# Substitutions in a minibinder against a Rhodobacterales LPS-assembly lipoprotein

The target is an LPS-assembly lipoprotein from Rhodobacterales.

Target sequence: MWWRRATEALVGWVKPNLRRATRWVAPALLLAACGFAPLYGPGGPGDTLHGQIEIAEPTTENEFEFVARVETRLGRAAAAPMRLDYTITTRSDGLAITADQETQRYNLIGEVRYQVTDTTTGNVLSTGQTNSFTSFSATGTTVATTTAERDARKRLMVILADQAVTHLLASAETFLP

Starting binder sequence: PPPPAVKIRFLEHLARKVEELLRQVEQLEEQMDRSGHATEEQEREFEQLFRQVEDVMQQMQNVQNQ

Modelled complex:
């Protein structure tokens, strides 16, 4: 029965890699008292909203990069008076075409739509949208192009996160107590 | 330095995804074992589950290397 052998191979590959990926979970729980320290200094854009917004947990790699940057700017809060929810979309378009009609660069375009709500009442306090783009080279090997695309996606998420934080700070007077 | 807390939370999310997918693979394996054969539909589902596990494991590797 071929499926038993296939399942055994899959599990044998997954389990050790899963243990390596999650080895920090148990120590992190023991060190929870250390908590997060803000990564920004005094006078940074996050001072006004620090600890005031709980951010929806990421479920994709793009959302992970976005949330990681937002938390760097605004700090982490698990029981904050406000909540940030977001939707991230991306697409890529070919750029710069050779005389042979081969695409040598791609434009990676992203959008974040976000909403801030009051966690007690459920009222929408603010909404907004950010857009940006970056580009990457497609002229290298397959591995080099895949790496360039992944790096471009990470850069794009950082840009969108910084824009969202700027918009939140600029509008903070309208929804802070 | 210790990894950011969001990285740990996201890796935990991905781990739970993989564990759920493996449960589905094992359930499908049990169905095929009871019948003694795999239908074409079961074979496609098995392959799809394998690809999904591979995709999530790749995401975990990508996040770990950041």
């Amino acid at each position: 029965m071929w499926w038993r052998r296939a399942t055994e191979a899959l599990v044998g590959w997954v389990k050790p890699n899963l243990r390596r990926a999650t080895r920090w979970v148990a120590p992190a729980l023991l060190l929870a008292a250390c908590g997060f320290a803000p990564l920004y200094g005094p006078g940074g854009p996050g001072d006004t909203l620090h600890g005031q917004i709980e951010i929806a947990e990421p479920t994709t790699e793009n959302e992970f990069e976005f949330v990681a940057r937002v938390e760097t700017r605004l700090g982490r809060a698990a029981a904050a008076p406000m909540r940030l929810d977001y939707t991230i979309t991306t697409r890529s378009d070919g750029l710069a075409i050779t005389a042979d009609q081969e695409t040598q660069r791609y434009n990676l375009i992203g959008e974040v739509r976000y909403q801030v709500t009051d966690t007690t009442t459920g009222n929408v306090l603010s909404t907004g949208q950010t857009n940006s783009f970056t580009s990457f080279s497609a002229t290298g090997t397959t591995v080099a192009t895949t790496t360039a695309e992944r790096d471009a996606r990470k850069r794009l998420m950082v840009i969108l996160a910084d824009q969202a934080v700027t918009h939140l700070l600029a509008s903070a007077e309208t929804f802070l107590p | 330095p210790p990894p950011p807390a969001v990285k740990i939370r996201f890796l935990e999310h991905l781990a739970r995804k993989v564990e759920e997918l493996l449960r589905q693979v094992e359930q499908l394996e049990e169905q095929m074992d009871r019948s003694g054969h795999a239908t074409e539909e079961q074979e496609r589902e098995f392959e799809q589950l394998f690809r999904q596990v591979e995709d999530v494991m790749q995401q975990m590797q990508n996040v770990q290397n950041q």

All structures and binding effects described here are computed, and none has been measured.

Variant 1. The binder substitutions Ala5Ser, Glu12Ala and Glu29Met are together predicted to be advantageous. Met29, in the first helix, keeps the glutamate's contacts with target Trp3 and Thr7 and adds Arg4, plausibly because a flexible nonpolar chain lies well against that surface. Ser5 and Ala12 only graze the target, while binder Pro3 leaves target Trp24 and forms a backbone hydrogen bond with target Arg76. The credit cannot be divided, and all three are carried forward as the current lead.

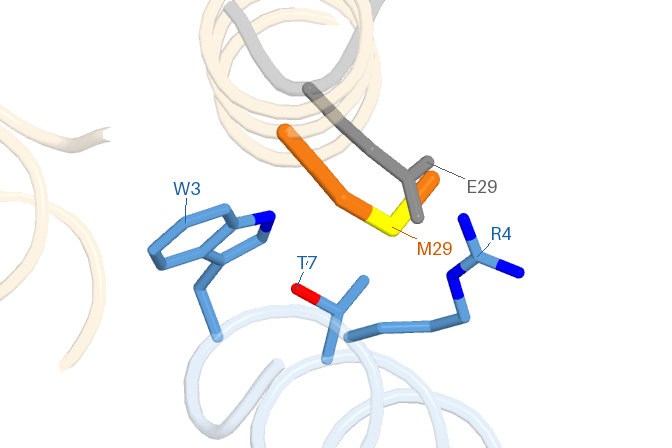
Glu29Met beside target Trp3, Arg4 and Thr7, with the old side chain gray, the new one orange and target residues blue. Dashes in these pictures mark polar contacts in a single prediction; the text follows the consensus of the predictions, so the two can differ.

Variant 2. With Ile8Asn, His13Arg and Asp33His, the modelled interface deteriorates sharply. Polar Asn8 gives up the isoleucine's hydrophobic contacts with target Val25, Ala28 and Leu29. His33 loses both the hydrogen bond to target Trp3 and the salt bridge to target Arg4. Either loss could explain the result, whereas Arg13 still rests on target Thr59. The current lead stands.

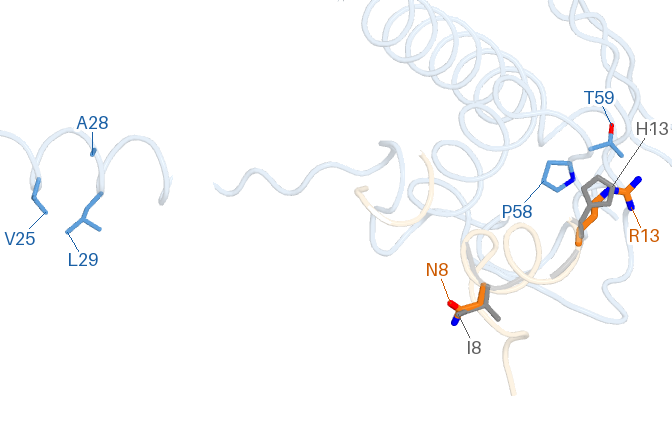
Ile8Asn and His13Arg with target Val25, Ala28, Leu29, Pro58 and Thr59.

Variant 3. Pro1Gly with Pro3Ile comes out ahead in the prediction. In the binder's N-terminal loop, Gly1 loses a contact with target Gly35, and Ile3 retains the proline's backbone hydrogen bond to target Arg76 and its packing against Arg76, Ala77 and Ala78. Replacing two rigid prolines may let the loop settle better, although the contacts reveal no clear gain. This variant becomes the current lead.

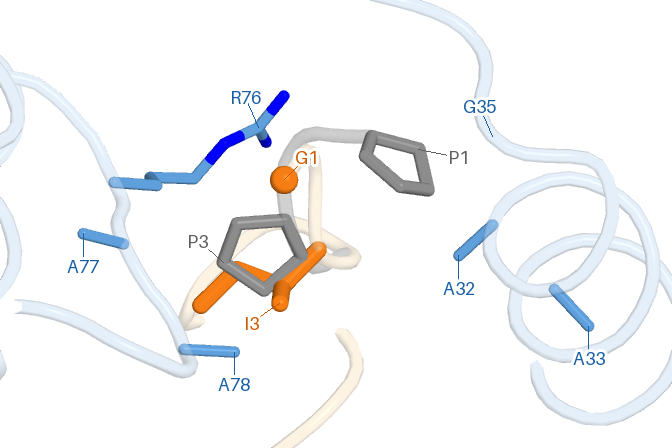
Pro3Ile and Pro1Gly near target Gly35, Arg76, Ala77 and Ala78.

Variant 4. Leu11Met and Val18Ala are predicted to be tolerated, with little net change. Both original residues, in the first helix, meet the target only lightly. Met11 rests against target Ala21, and Ala18 skims target Leu18 instead of Val14, suggesting that little depends on these exchanges of nonpolar side chains. Neither is retained.

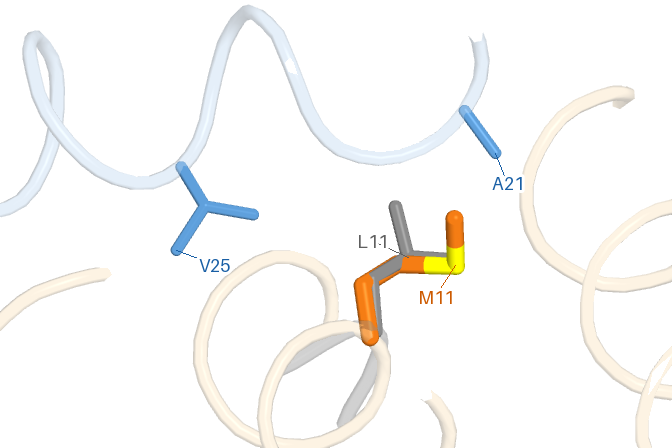
Leu11Met beside target Ala21 and Val25.

Variant 5. The combination of Pro2Ile, Phe46Leu and Asn62Asp is predicted to be severely damaging and is dropped. Ile2 shifts from target Gly35 to Ala37. In the second helix, Leu46 keeps target Trp2 and Trp3 but no longer reaches Ala6, and binder Leu22 also loses its target contacts. Asp62 replaces a hydrogen bond to target Glu61 with a like-charge pairing and leaves target Arg150. Thinner packing and repulsion may both contribute.

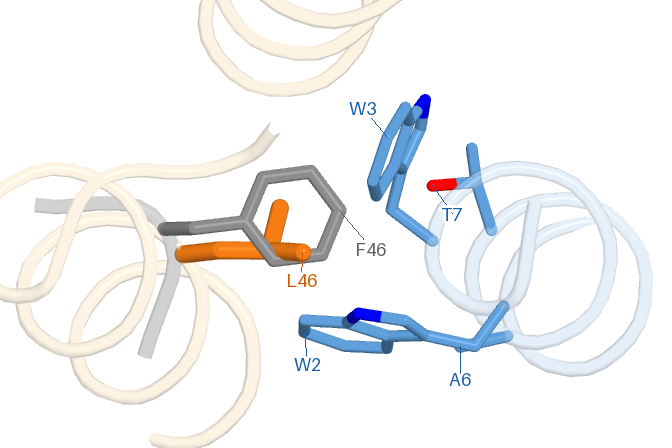
Phe46Leu with target Trp2, Trp3, Ala6 and Thr7.

Variant 6. Pro2Ala, Leu22Phe and Val53Tyr fall far behind in the prediction, and the current lead is kept. The variant cannot be placed reliably on the target, so its contacts are unknown. In the current lead, Pro2 touches target Gly35, Leu22 and Val53 both meet target Leu10, and Leu22 also reaches Val14. Two aromatic rings may overcrowd this shared patch.

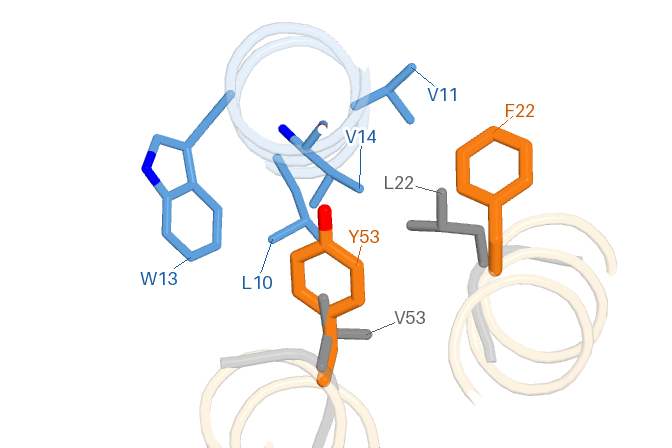
Leu22Phe and Val53Tyr, overlaid on the earlier design's pose, near target Leu10, Val11, Trp13 and Val14.

Variant 7. Under Ile3Val and Val6Gln, the modelled interface deteriorates greatly, and neither is adopted. Again the binder's position is too uncertain to assign contacts. Val6 had occupied a hydrophobic site formed by target Pro58, Phe64, Val67 and Ala68, where a longer, polar glutamine probably fits poorly. Shortening Ile3 beside the target's Arg76 loop may also matter.

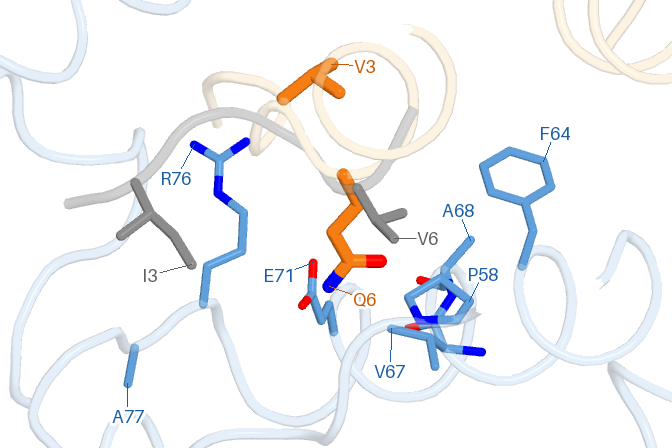
Val6Gln and Ile3Val, overlaid on the earlier design's pose, with target Pro58, Phe64, Val67, Ala68 and Arg76.

Variant 8. Phe46Leu, Phe50Leu and Gln66Arg are jointly predicted to be damaging. Both leucines lose target Ala6, and Leu46 also loses Trp2, suggesting that the larger rings cover this helix better. Terminal Arg66 trades a hydrogen bond to target Glu65 for salt bridges with Glu61 and Glu65, but also approaches the positively charged target Arg150 and Lys154, which may offset the attraction. The current lead is unchanged.

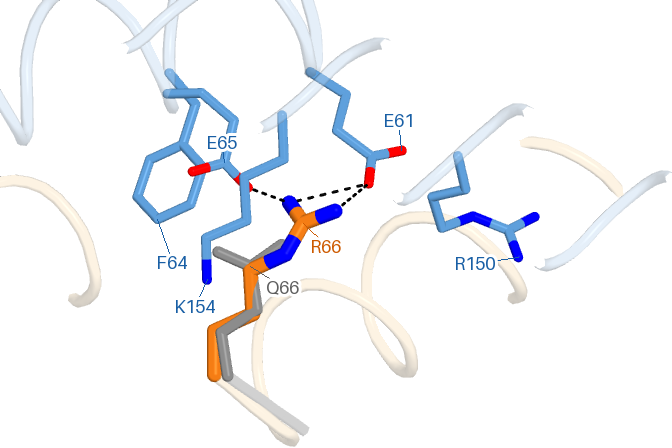
Gln66Arg among target Glu61, Glu65, Arg150 and Lys154.

Variant 9. With Met29Ala, Glu54Phe and Gln64Ala, the modelled interface improves. Phe54 keeps the glutamate's contact with target Trp13 and adds Leu10, a plausible gain from placing an aromatic ring on a hydrophobic surface. Ala64 still meets target Ala21. Ala29 only brushes the methionine's former partners, while nearby binder Glu26 gains a salt bridge to target Arg4, so methionine appears dispensable. All three enter the current lead, their separate effects unresolved.

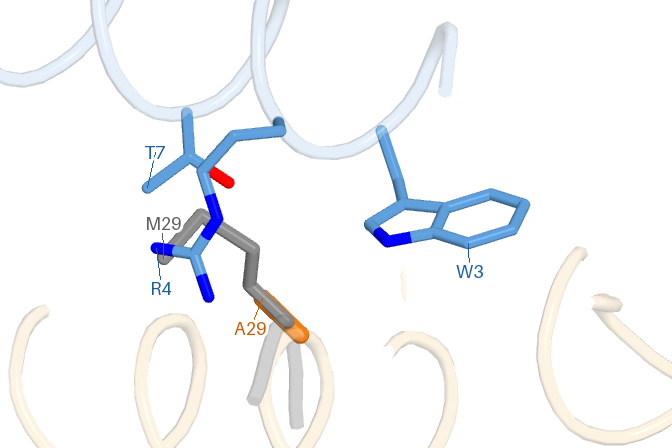
Met29Ala beside target Trp3, Arg4 and Thr7.

Variant 10. Pro4Met and Met57Phe come out far behind in the prediction and are discarded. Met4 retains target Leu29 but loses Ala32, and neighbouring binder Ile3 loses its backbone hydrogen bond to target Arg76. Phe57 keeps target Trp13, Asn17 and Leu18 but misses Val14. Proline may hold the loop in shape, and methionine may follow the helical surface better than a rigid ring.

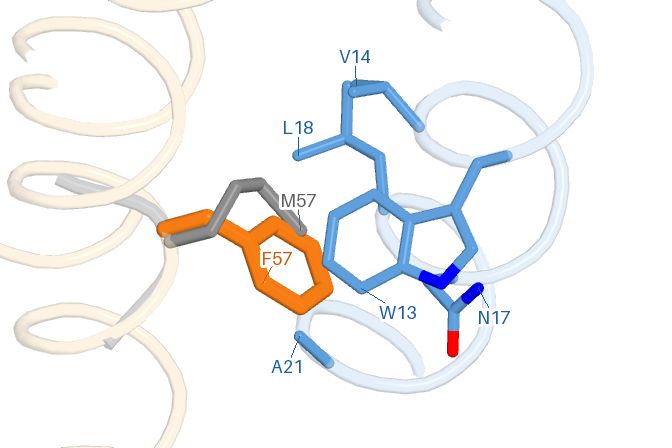
Met57Phe with target Trp13, Val14, Asn17 and Leu18.

Variant 11. Ala12Gln, Glu43Gln and Gln66Leu leave the prediction essentially level. Gln12 remains peripheral, and Gln43 still lies against target Trp2, so that contact seems not to need a charge. Leu66 exchanges the hydrogen bond to target Glu65 for packing against target Arg20 and Ala21, perhaps an even trade. The current lead stays.

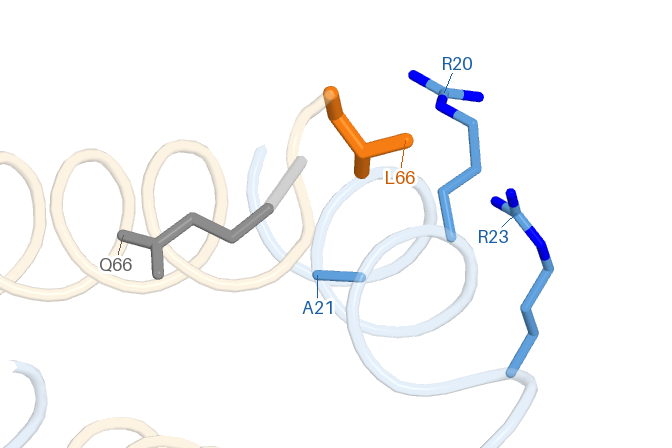
Gln66Leu near target Arg20, Ala21 and Arg23, with the old binder overlaid on the new pose.

Variant 12. The modelled interface deteriorates with Ser5Ala, Glu30Arg and Gln61Glu, which are set aside. All three positions touch the target only lightly. Arg30, however, puts a positive charge near target Arg4, while Glu61 drifts from target Asn17 toward Arg20. Near Ala5, binder Ile3 loses its hydrogen bond and packing with target Arg76. Repulsion and a loosened loop are both possible causes.

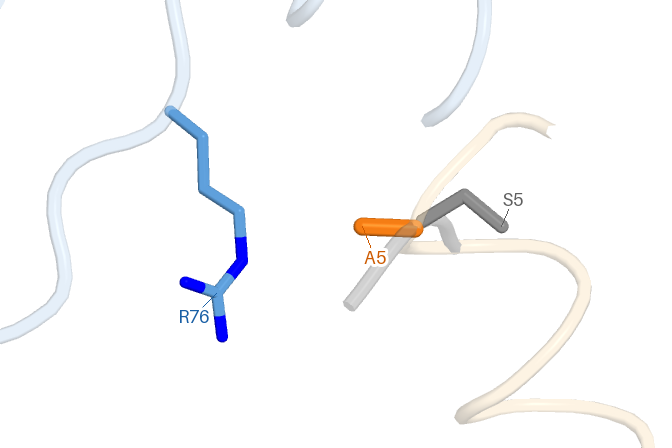
Ser5Ala beside target Arg76.

Variant 13. Ile8Leu, His13Asn and Ala15Phe come out behind in the prediction and are not kept. Leu8 holds only target Ala28, losing Val25 and Leu29, which suggests that shape matters here as well as hydrophobicity. The shorter Asn13 loses target Thr59. Phe15 makes fuller contact with target Leu18 and Thr22, apparently without making up the difference.

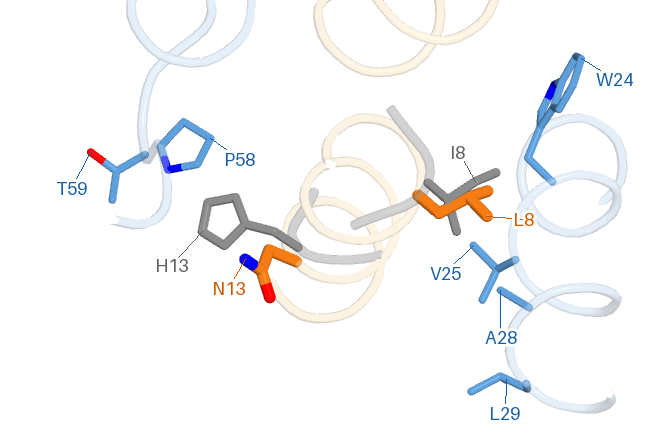
Ile8Leu and His13Asn with target Val25, Ala28, Leu29 and Thr59.

Variant 14. Ile3Phe and His13Arg are predicted to be tolerated, about matching the current lead without replacing it. Phe3 preserves the backbone hydrogen bond and the packing along target Arg76 to Ala78, and Arg13 keeps target Thr59. This suggests that the other two substitutions were chiefly responsible for the decline in variant 2.

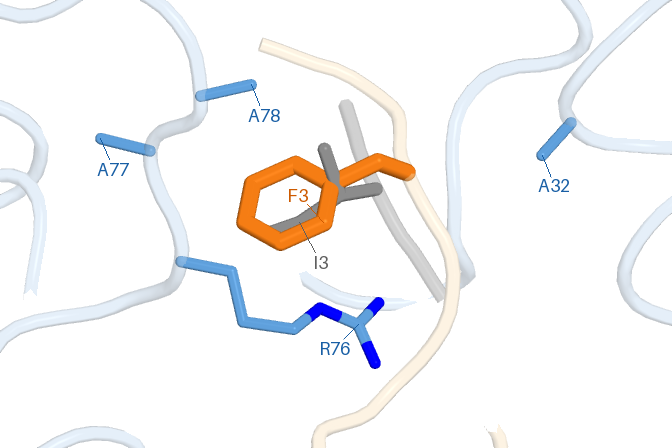
Ile3Phe near target Arg76, Ala77 and Ala78.

Variant 15. Ile3Trp, Ala29Phe and Gln66Ile are predicted to be strongly damaging and are not adopted. Trp3 of the binder loses the hydrogen bond to target Arg76 and the contact with Ala77. Phe29 presses on target Trp3 and Arg4, while binder Leu22 and Val25 lose contacts along the same target helix. Excess bulk is a plausible cause. Ile66 leaves target Glu65 for Arg20 and Ala21, as the tolerated leucine did.

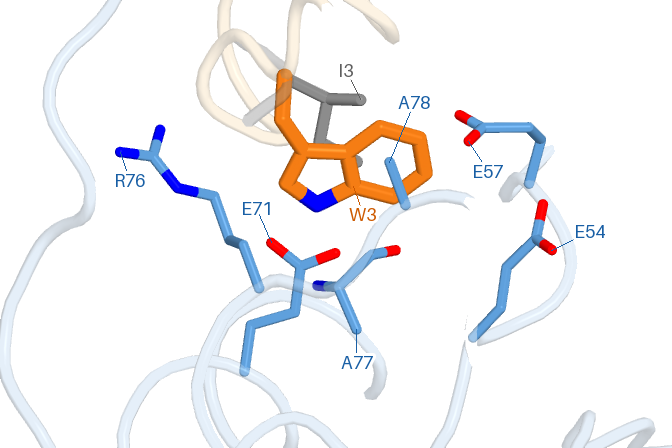
Ile3Trp with target Arg76, Ala77 and Ala78.

Variant 9 is the best design overall, with a confidently modelled interface, and comes out far ahead of the starting binder in the prediction. It carries Pro1Gly, Pro3Ile, Ala5Ser, Glu12Ala, Glu29Ala, Glu54Phe and Gln64Ala.

Final binder sequence: GPIPSVKIRFLAHLARKVEELLRQVEQLAEQMDRSGHATEEQEREFEQLFRQVFDVMQQMQNVANQ

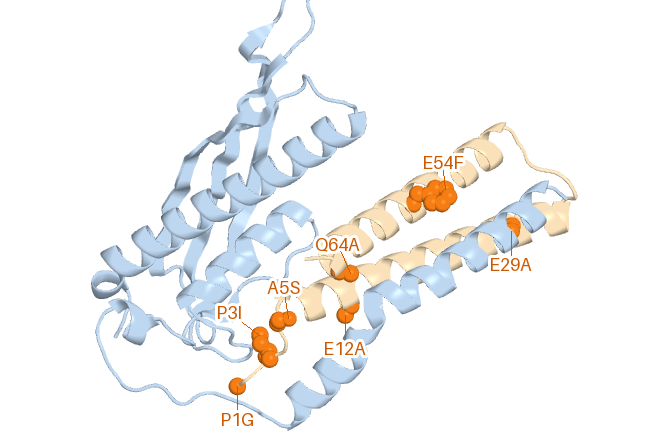
The final complex, with the target pale blue, the binder pale orange and side chains that differ from the start shown as orange spheres.

Although no substitution was tested alone, the predictions favor well-fitted hydrophobic cover of the target's N-terminal helices. Binder Phe46, Phe50 and Phe54 supply aromatic rings along target Trp2 to Trp13, with aliphatic Leu22 and Val53 and flexible Met57 alongside, and Ile8 meets target Val25 to Leu29. Binder Val6 and Phe10 cover the patch around target Pro58 and Phe64. At the N-terminus, the predictions favor Pro4 and isoleucine or phenylalanine at position 3, whose backbone bonds to target Arg76.

The favored polar contacts pair binder Glu26 and Asp33 with target Arg4, and binder Arg9 with target Glu57 and Glu71. The predictions argue against polar residues at binder positions 6 and 8, leucine at 8, 46 and 50, tryptophan at 3, and aromatic rings at 22, 29, 53 and 57. They also disfavor new positive charge near target Arg4 and new negative charge beside target Glu61.